Client: A tryptophan stands out on a strand of translation initiation factor 1A, at the site my nanobody is meant to cover.

The target is: MPEEEPIRVRLPEGKQVLGIVEELLGASRFRVSCKDGHTRICRIPGKFRKRANISVGDIVLVEPWDVESEEKGDILWIYTKTHANWLRQKGYI

The starting nanobody is: QVQLQESGGGLVQAGGSLRLSCAVSGSILSFYAMDWYRQAPGKQRELVASLILGSNTDYADSVKGRFTITRDNAKNTVYLQMNSLKPEDTAVYYCHAERYKGGGSSDTYEYWGQGTQVTVSS

Predicted complex (target, then binder):
């Protein structure tokens, strides 16, 4: 068995897409420039909105909504600087 | 069919340390929240520590500076390091996880472990 595993970075699955936070819009809403070419207004779902720290320039994982999927999404993950650098090095963003 | 299994509980003297583990039968990367709760006899279950959205952590005031939540993505395991334990920390500790349902809904699927007893003697 390996003594330590490599750091696993969460990757997009299904319709999920990586994006870069461009603007904080207030009321837990964010403008995100997504890798698929769409810019979406995104929220942090659930009860944890107040506890999430998110800044302009952060790399995030977005799940587009079923309705208005090119305009709206939910932020499911906020990457650390280290994991964001890994994503860039591997060509995911 | 996600299963959460806690381990690492037991009897410890005040001032001691324990590390709880929560093994997840699937990928912990699929959960936007992984938490530890505890419930002492006769009390309501309370949130102790949360790890949300990849790296954001939060703690109950009563445990700040003493408890640390971490995870090992490769082993699909979440940990709670408990230092400077007090008799007031005596409780059953539960692992809890939430997965977002998707589609623009704010609803989640919730999963609970069976709990592990922590007893701190004076």
């Amino acid at each position: 068995m390996p003594e330590e595993e490599p750091i696993r970075v969460r990757l997009p699955e299904g319709k999920q897409v990586l994006g870069i936070v461009e603007e904080l819009l207030g009321a837990s809403r964010f403008r995100v420039s997504c890798k698929d070419g769409h810019t979406r207004i995104c929220r942090i779902p659930g009860k944890f909105r107040k506890r999430a720290n998110i800044s302009v320039g952060d790399i995030v994982l977005v799940e587009p909504w079923d309705v208005e999927s090119e305009e709206k999404g939910d932020i499911l993950w906020i990457y650390t600087k280290t994991h964001a650098n890994w994503l860039r090095q591997k060509g995911y963003i | 069919q996600v299963q959460l299994q806690e381990s690492g509980g037991g009897l410890v003297q005040a001032g001691g340390s324990l590390r709880l583990s929560c093994a997840v039968s699937g990928s912990i990367l699929s959960f936007y929240a992984m938490d530890w709760y505890r419930q002492a006899p006769g009390k309501q279950r309370e949130l102790v520590a949360s790890l949300i959205l990849g790296s954001n952590t939060d703690y109950a005031d009563s445990v700040k500076g003493r408890f640390t939540i971490t995870r090992d993505n490769a082993k699909n395991t979440v940990y709670l390091q408990m230092n400077s334990l007090k008799p007031e920390d005596t409780a059953v500790y539960y692992c809890h996880a939430e997965r977002y349902k998707g589609g623009g809904s704010s609803d989640t699927y919730e999963y609970w472990g069976q709990g592990t007893q922590v007893t701190v003697s004076s």

Consultant: That is target W77, and binder L29 and R71 rest against it. Every structure and outcome here comes from computer prediction, with nothing measured in a lab. Each mutant is built on the current lead, initially your starting nanobody.

Client: True or false: with L29S, predicted binding falls below the current lead's.

Consultant: True, far below. L29 in CDR1 lies against target R8, R10 and W77, and its backbone hydrogen-bonds to R10. Serine probably offers too little nonpolar surface. The mutant cannot be placed reliably on the target, so its contacts are unknown.

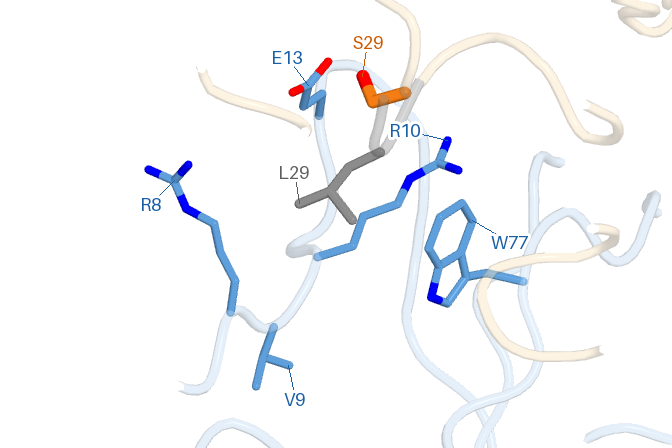
L29S, with the old side chain gray, the new one orange, and target R8, R10 and W77 blue. Each close-up shows one of several predicted models, with close polar atoms joined by dashes; a bond that most other predictions lack is treated as absent in the text.

Client: Is predicted binding worse or better with N56D?

Consultant: Worse. N56 in CDR2 hydrogen-bonds to the backbone of target N53. Aspartate has a similar shape but is charged and cannot donate a hydrogen bond, which may break that link.

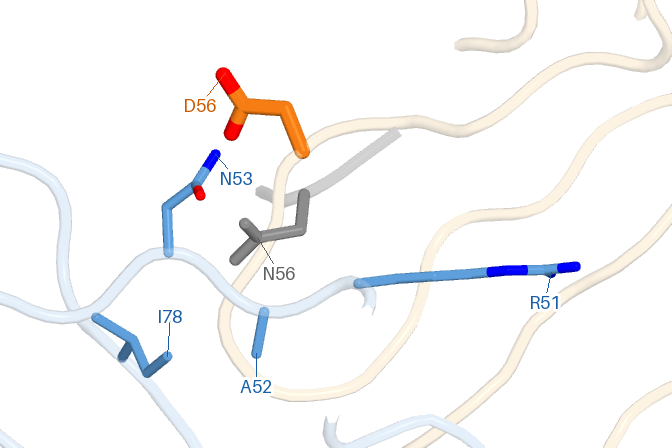
N56D overlaid on the earlier pose, near target A52 and N53.

Client: A basic question: what does L53K do to predicted affinity?

Consultant: Reduces it sharply. L53 in CDR2 nestles among target I44, L76 and I78, pairing backbone to backbone with I78. Lysine would bring a charge into that hydrophobic patch, probably at a high cost.

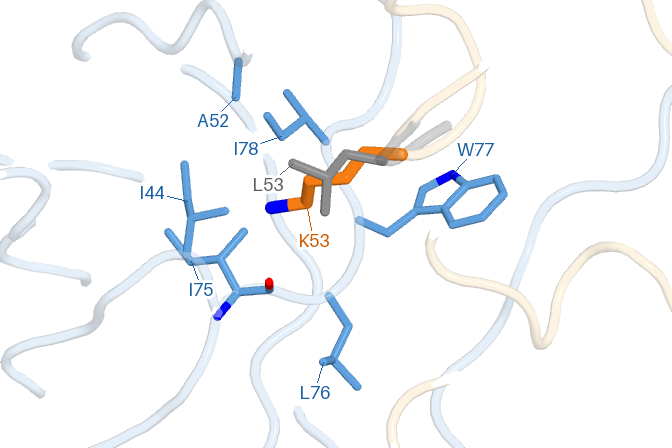
L53K overlaid on the earlier pose, among target I44, L76 and I78.

Client: Assume G102A is introduced. Is binding predicted to drop?

Consultant: Yes, it is. G102 in CDR3 only grazes target E63, so contacts explain little. The loop may need glycine's flexibility here.

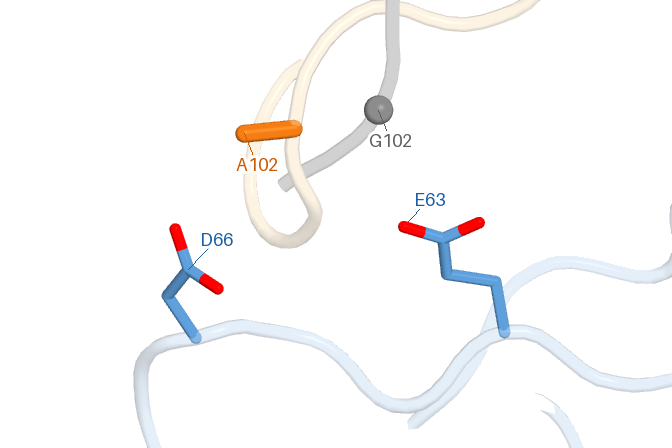
G102A near target E63 and D66.

Client: True or false: G103R is expected to bind less well than the current lead.

Consultant: True. The backbone of G103 in CDR3 hydrogen-bonds to target E63. Arginine complements that acid in charge, but its bulk may disturb the loop.

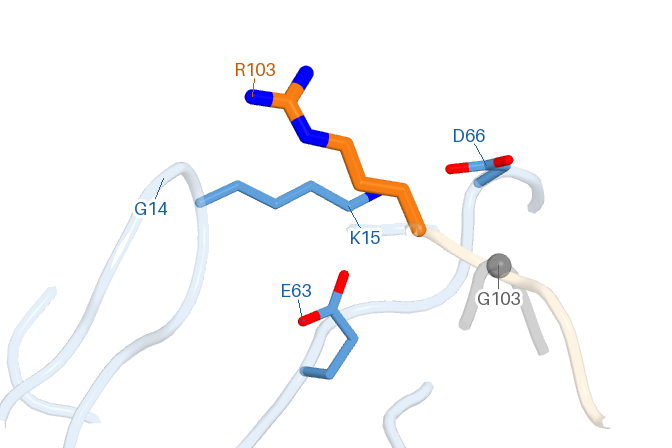
G103R near target K15, E63 and D66.

Client: Is modelled binding worse or better with L29R?

Consultant: Much worse. Replacing leucine with arginine would put positive charge beside target R8 and R10. Like serine, it probably fails to reproduce leucine's fit against W77.

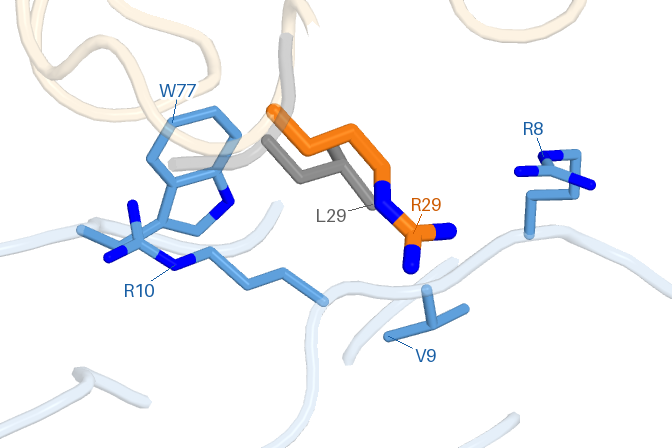
L29R beside target R8, R10 and W77.

Client: What does L53V do to computed affinity?

Consultant: Reduces it greatly. Valine is hydrophobic but shorter, and may not reach as far among target I44, L76 and I78.

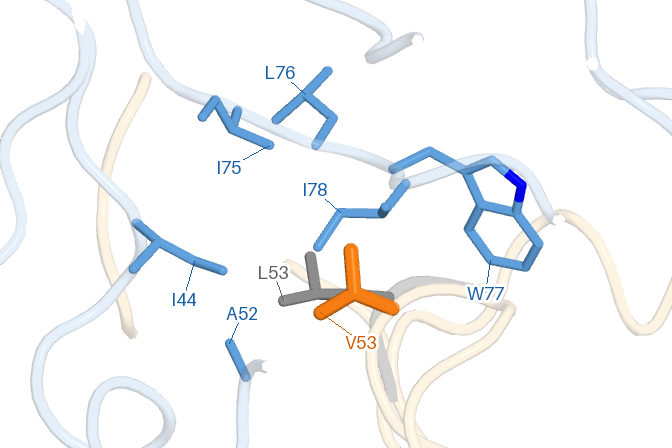
L53V among target I44, L76 and I78.

Client: Suppose we introduce L29T+S55T. Is binding predicted to drop?

Consultant: Yes, steeply. S55 in CDR2 only brushes target I78 and T80. Losing leucine's packing on target W77 would fit the other L29 mutants, but the two effects cannot be separated.

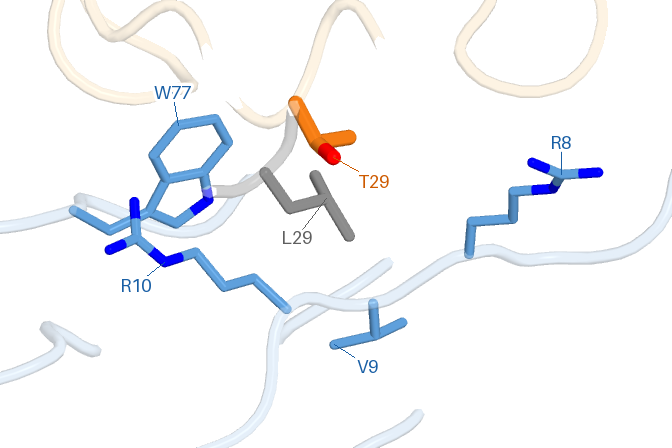
L29T beside target R8, R10 and W77.

Client: True or false: G54T weakens predicted binding.

Consultant: True, by a wide margin. G54 in CDR2 makes only slight contact with target W77 and I78. A side chain here might crowd that strand or shift the neighbouring binder L53.

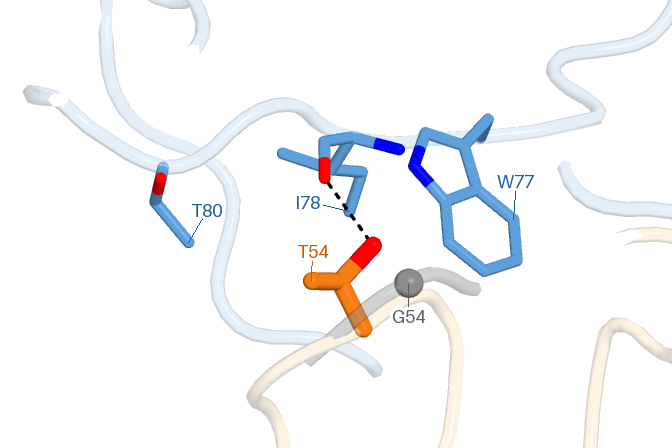
G54T near target W77, I78 and T80.

Client: Is predicted binding worse or better with G102N+G103W?

Consultant: Worse. Two CDR3 glycines beside target E63 are replaced together. Added bulk or lost flexibility could upset the backbone hydrogen bond to E63, and neither mutation can be blamed alone.

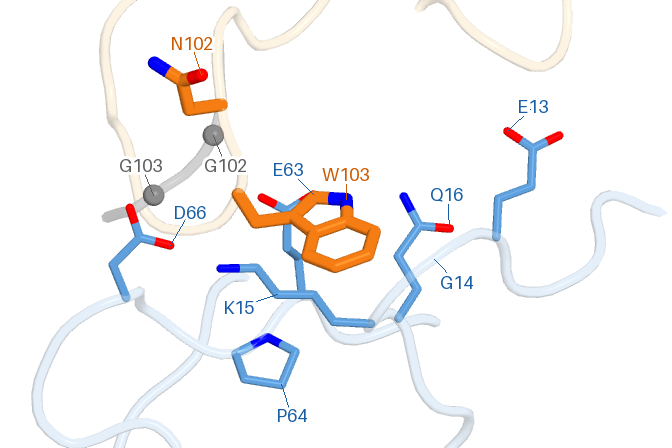
G102N+G103W overlaid on the earlier pose, near target K15, E63 and D66.

Client: What does G54V do to expected affinity?

Consultant: Reduces it, though less than G54T does. Valine branches close to the backbone, as threonine does, and may likewise fit poorly beside target W77 and I78.

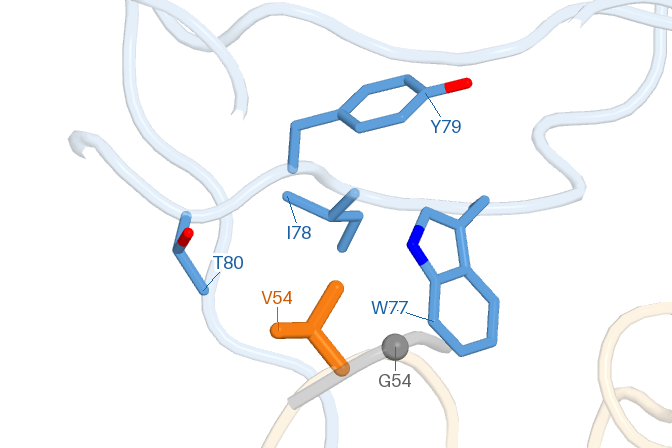
G54V near target W77, I78 and T80.

Client: Assume D58T+Y100K is introduced. Is binding predicted to fall?

Consultant: Yes. D58 in CDR2 forms a salt bridge with target R51, while Y100 in CDR3 lies against target P45, D74 and L76 and hydrogen-bonds to D74. Threonine gives up the charge and lysine the ring, and either loss could matter.

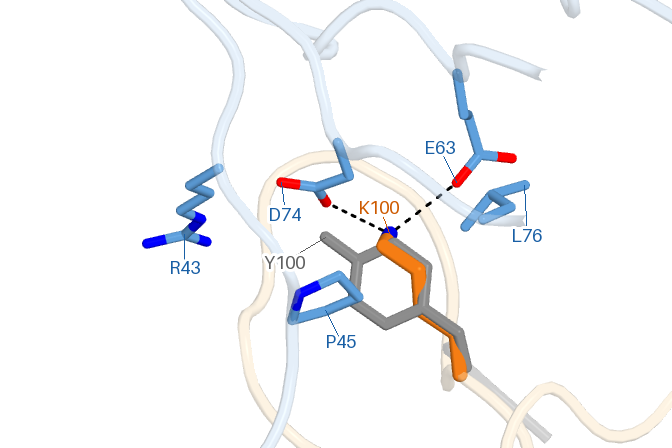
Y100K near target P45, D74 and L76.

Client: True or false: L53I+S105W trails the current lead in predicted binding.

Consultant: True, by a long way. Isoleucine branches differently from leucine and may sit badly among target I44, L76 and I78. But S105 in CDR3 skims target R43 and D74, where a bulky tryptophan could also be responsible.

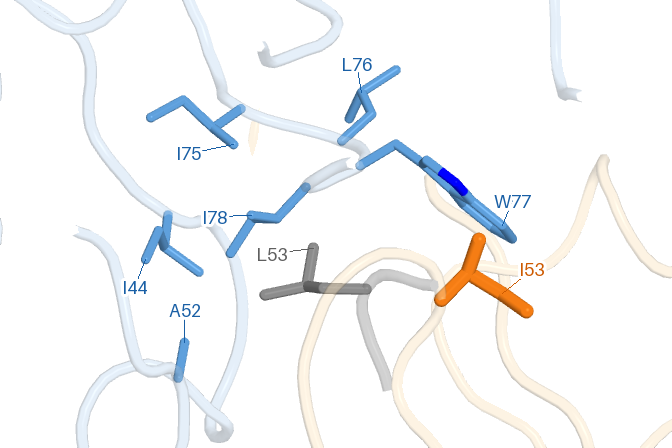
L53I overlaid on the earlier pose, among target I44, L76 and I78.

Client: Is computed binding worse or better with G54Y?

Consultant: Worse. Threonine, valine and tyrosine all lose to glycine beside target W77 and I78. The penalty does not track size, so glycine's backbone freedom may be what counts.

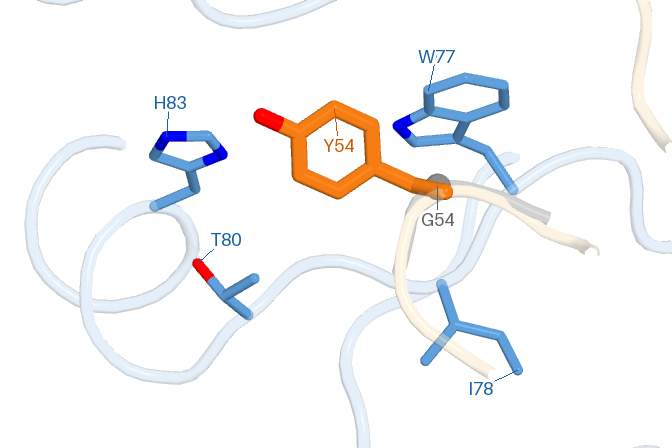
G54Y near target W77, I78, T80 and H83.

Client: What does F31N do to predicted affinity?

Consultant: Reduces it. F31 in CDR1 has only glancing contact with target R10 and W77, so the cause is unclear; its ring may support the loop. No mutant so far has a dependable modelled placement, so these explanations are inferences from the starting nanobody, which remains the current lead.

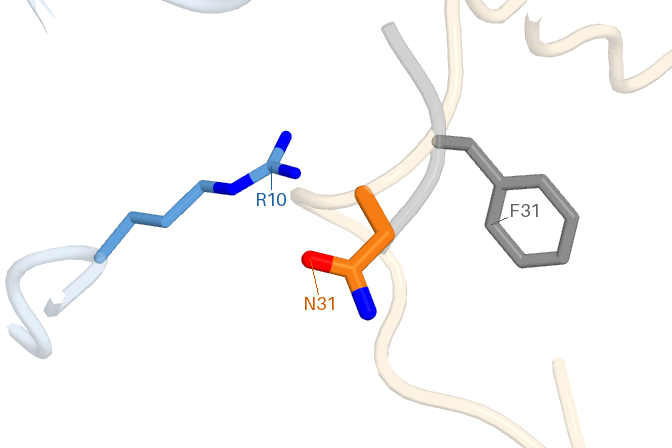
F31N overlaid on the earlier pose, near target R10.

Client: Suppose we introduce Y100I+G103N. Is binding predicted to drop?

Consultant: No, it is predicted to rise greatly, and this becomes the current lead. I100 keeps the packing against target P45, D74 and L76 without tyrosine's hydrogen bond. N103 hydrogen-bonds to the side chain and backbone of target D66, and its own backbone switches from target E63 to D74. Binder G104 also gains a backbone bond to D74, and binder L53 reaches target I75. CDR3 seems better seated, though neither mutation can claim the credit alone.

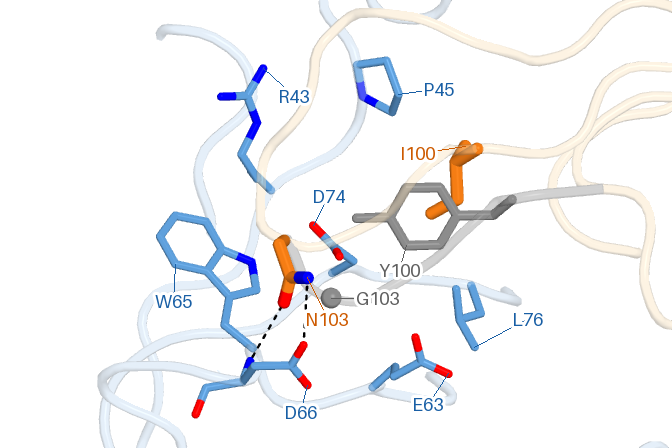
Y100I+G103N with target P45, D66, D74 and L76.

Client: True or false: adding S106D weakens predicted binding.

Consultant: False; it is predicted to bind better, so D106 joins the current lead. S106 in CDR3 hardly engages target R43, P45, G46 and K47. Aspartate makes a salt bridge with R43 and a hydrogen bond to the G46 backbone, so its charge appears to suit this basic patch.

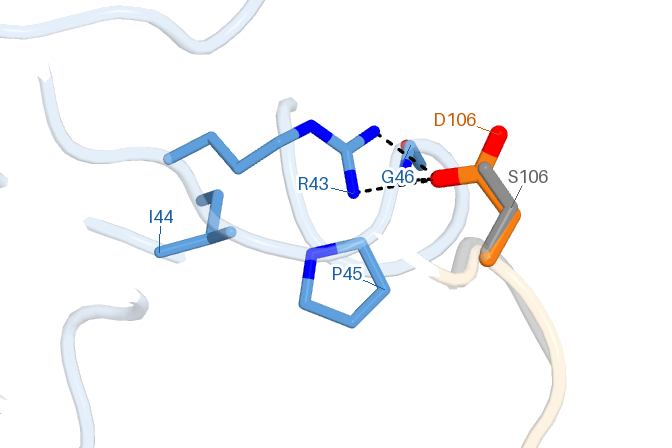
S106D beside target R43, P45 and G46.

Client: Is predicted binding worse or better with Y32E?

Consultant: Better, and it is carried forward too. Just before this mutation, Y32 in CDR1 lies against target P45, F48 and L76 and hydrogen-bonds to the I75 backbone. Glutamate keeps only the L76 contact but adds a salt bridge with target R10.

Binder L53 and I100 now touch target F48, while losing I75 and D74 respectively, and binder D35 loses a salt bridge with target R51. The new charge pair and repacking plausibly outweigh those losses.

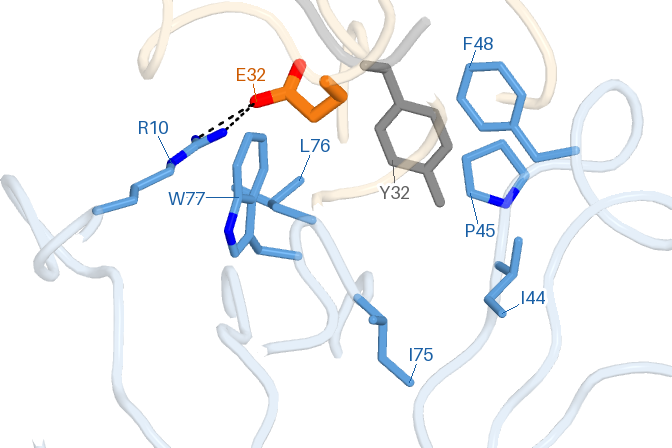
Y32E with target R10, F48 and L76.

Client: What does N103R do to modelled affinity?

Consultant: Reduces it, so N103 stays. Arginine forms salt bridges with target E63 and D66 and leans on W65, but gives up asparagine's hydrogen bonds and approaches the positive target K15. Elsewhere, binder S27, E32 and D35 gain contacts with target R8, F48 and R51 respectively, while binder L53, D58 and I100 lose packing on target I44, R51 and L76. Repulsion and looser packing may outweigh the new bridges.

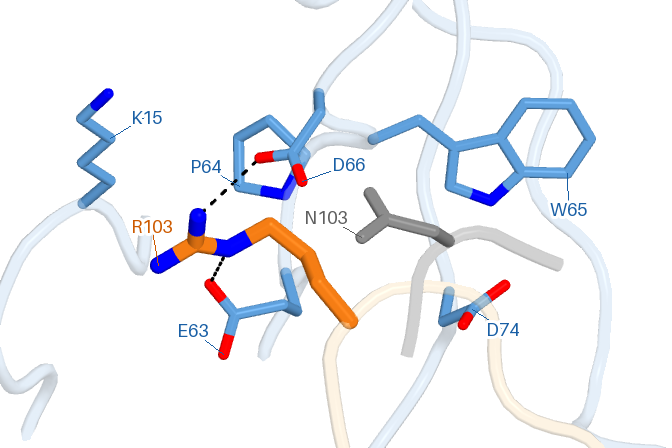
N103R near target K15, E63, W65 and D66.

Client: Which design comes out best overall?

Consultant: Y32E+Y100I+G103N+S106D, which has a confidently modelled interface and is predicted to bind far better than the start.

Its sequence is: QVQLQESGGGLVQAGGSLRLSCAVSGSILSFEAMDWYRQAPGKQRELVASLILGSNTDYADSVKGRFTITRDNAKNTVYLQMNSLKPEDTAVYYCHAERIKGNGSDDTYEYWGQGTQVTVSS

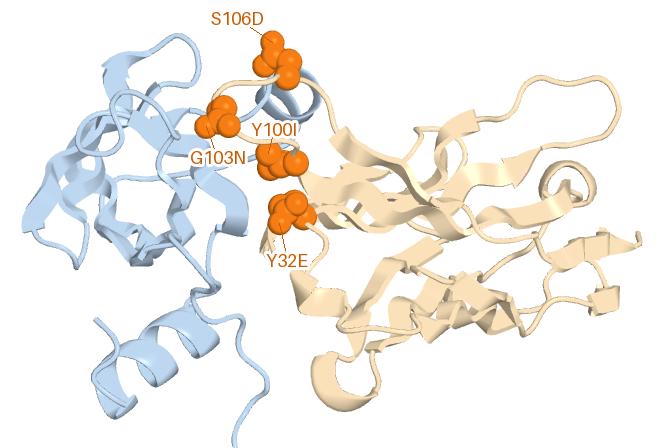
The whole final complex, target pale blue and binder pale orange, with the mutated side chains as orange spheres.

Client: What does this target want from a binder?

Consultant: The predictions favor a hydrophobic centre: binder L29 against target R10 and W77, L53 among target I44, F48, L76 and I78, and I100 on target P45, F48 and L76. Around it they favor acids at binder 32 and 106, facing target R10 and R43, and asparagines at 56 and 103, hydrogen-bonding to target N53 and D66. The gain from I100 and N103 is shown only as a pair.

They also favor keeping binder F31, G54 and G102. They disfavor polar or charged replacements for L29, a shorter or charged side chain at 53, aspartate at 56, and arginine at 103, even with target acids within its reach.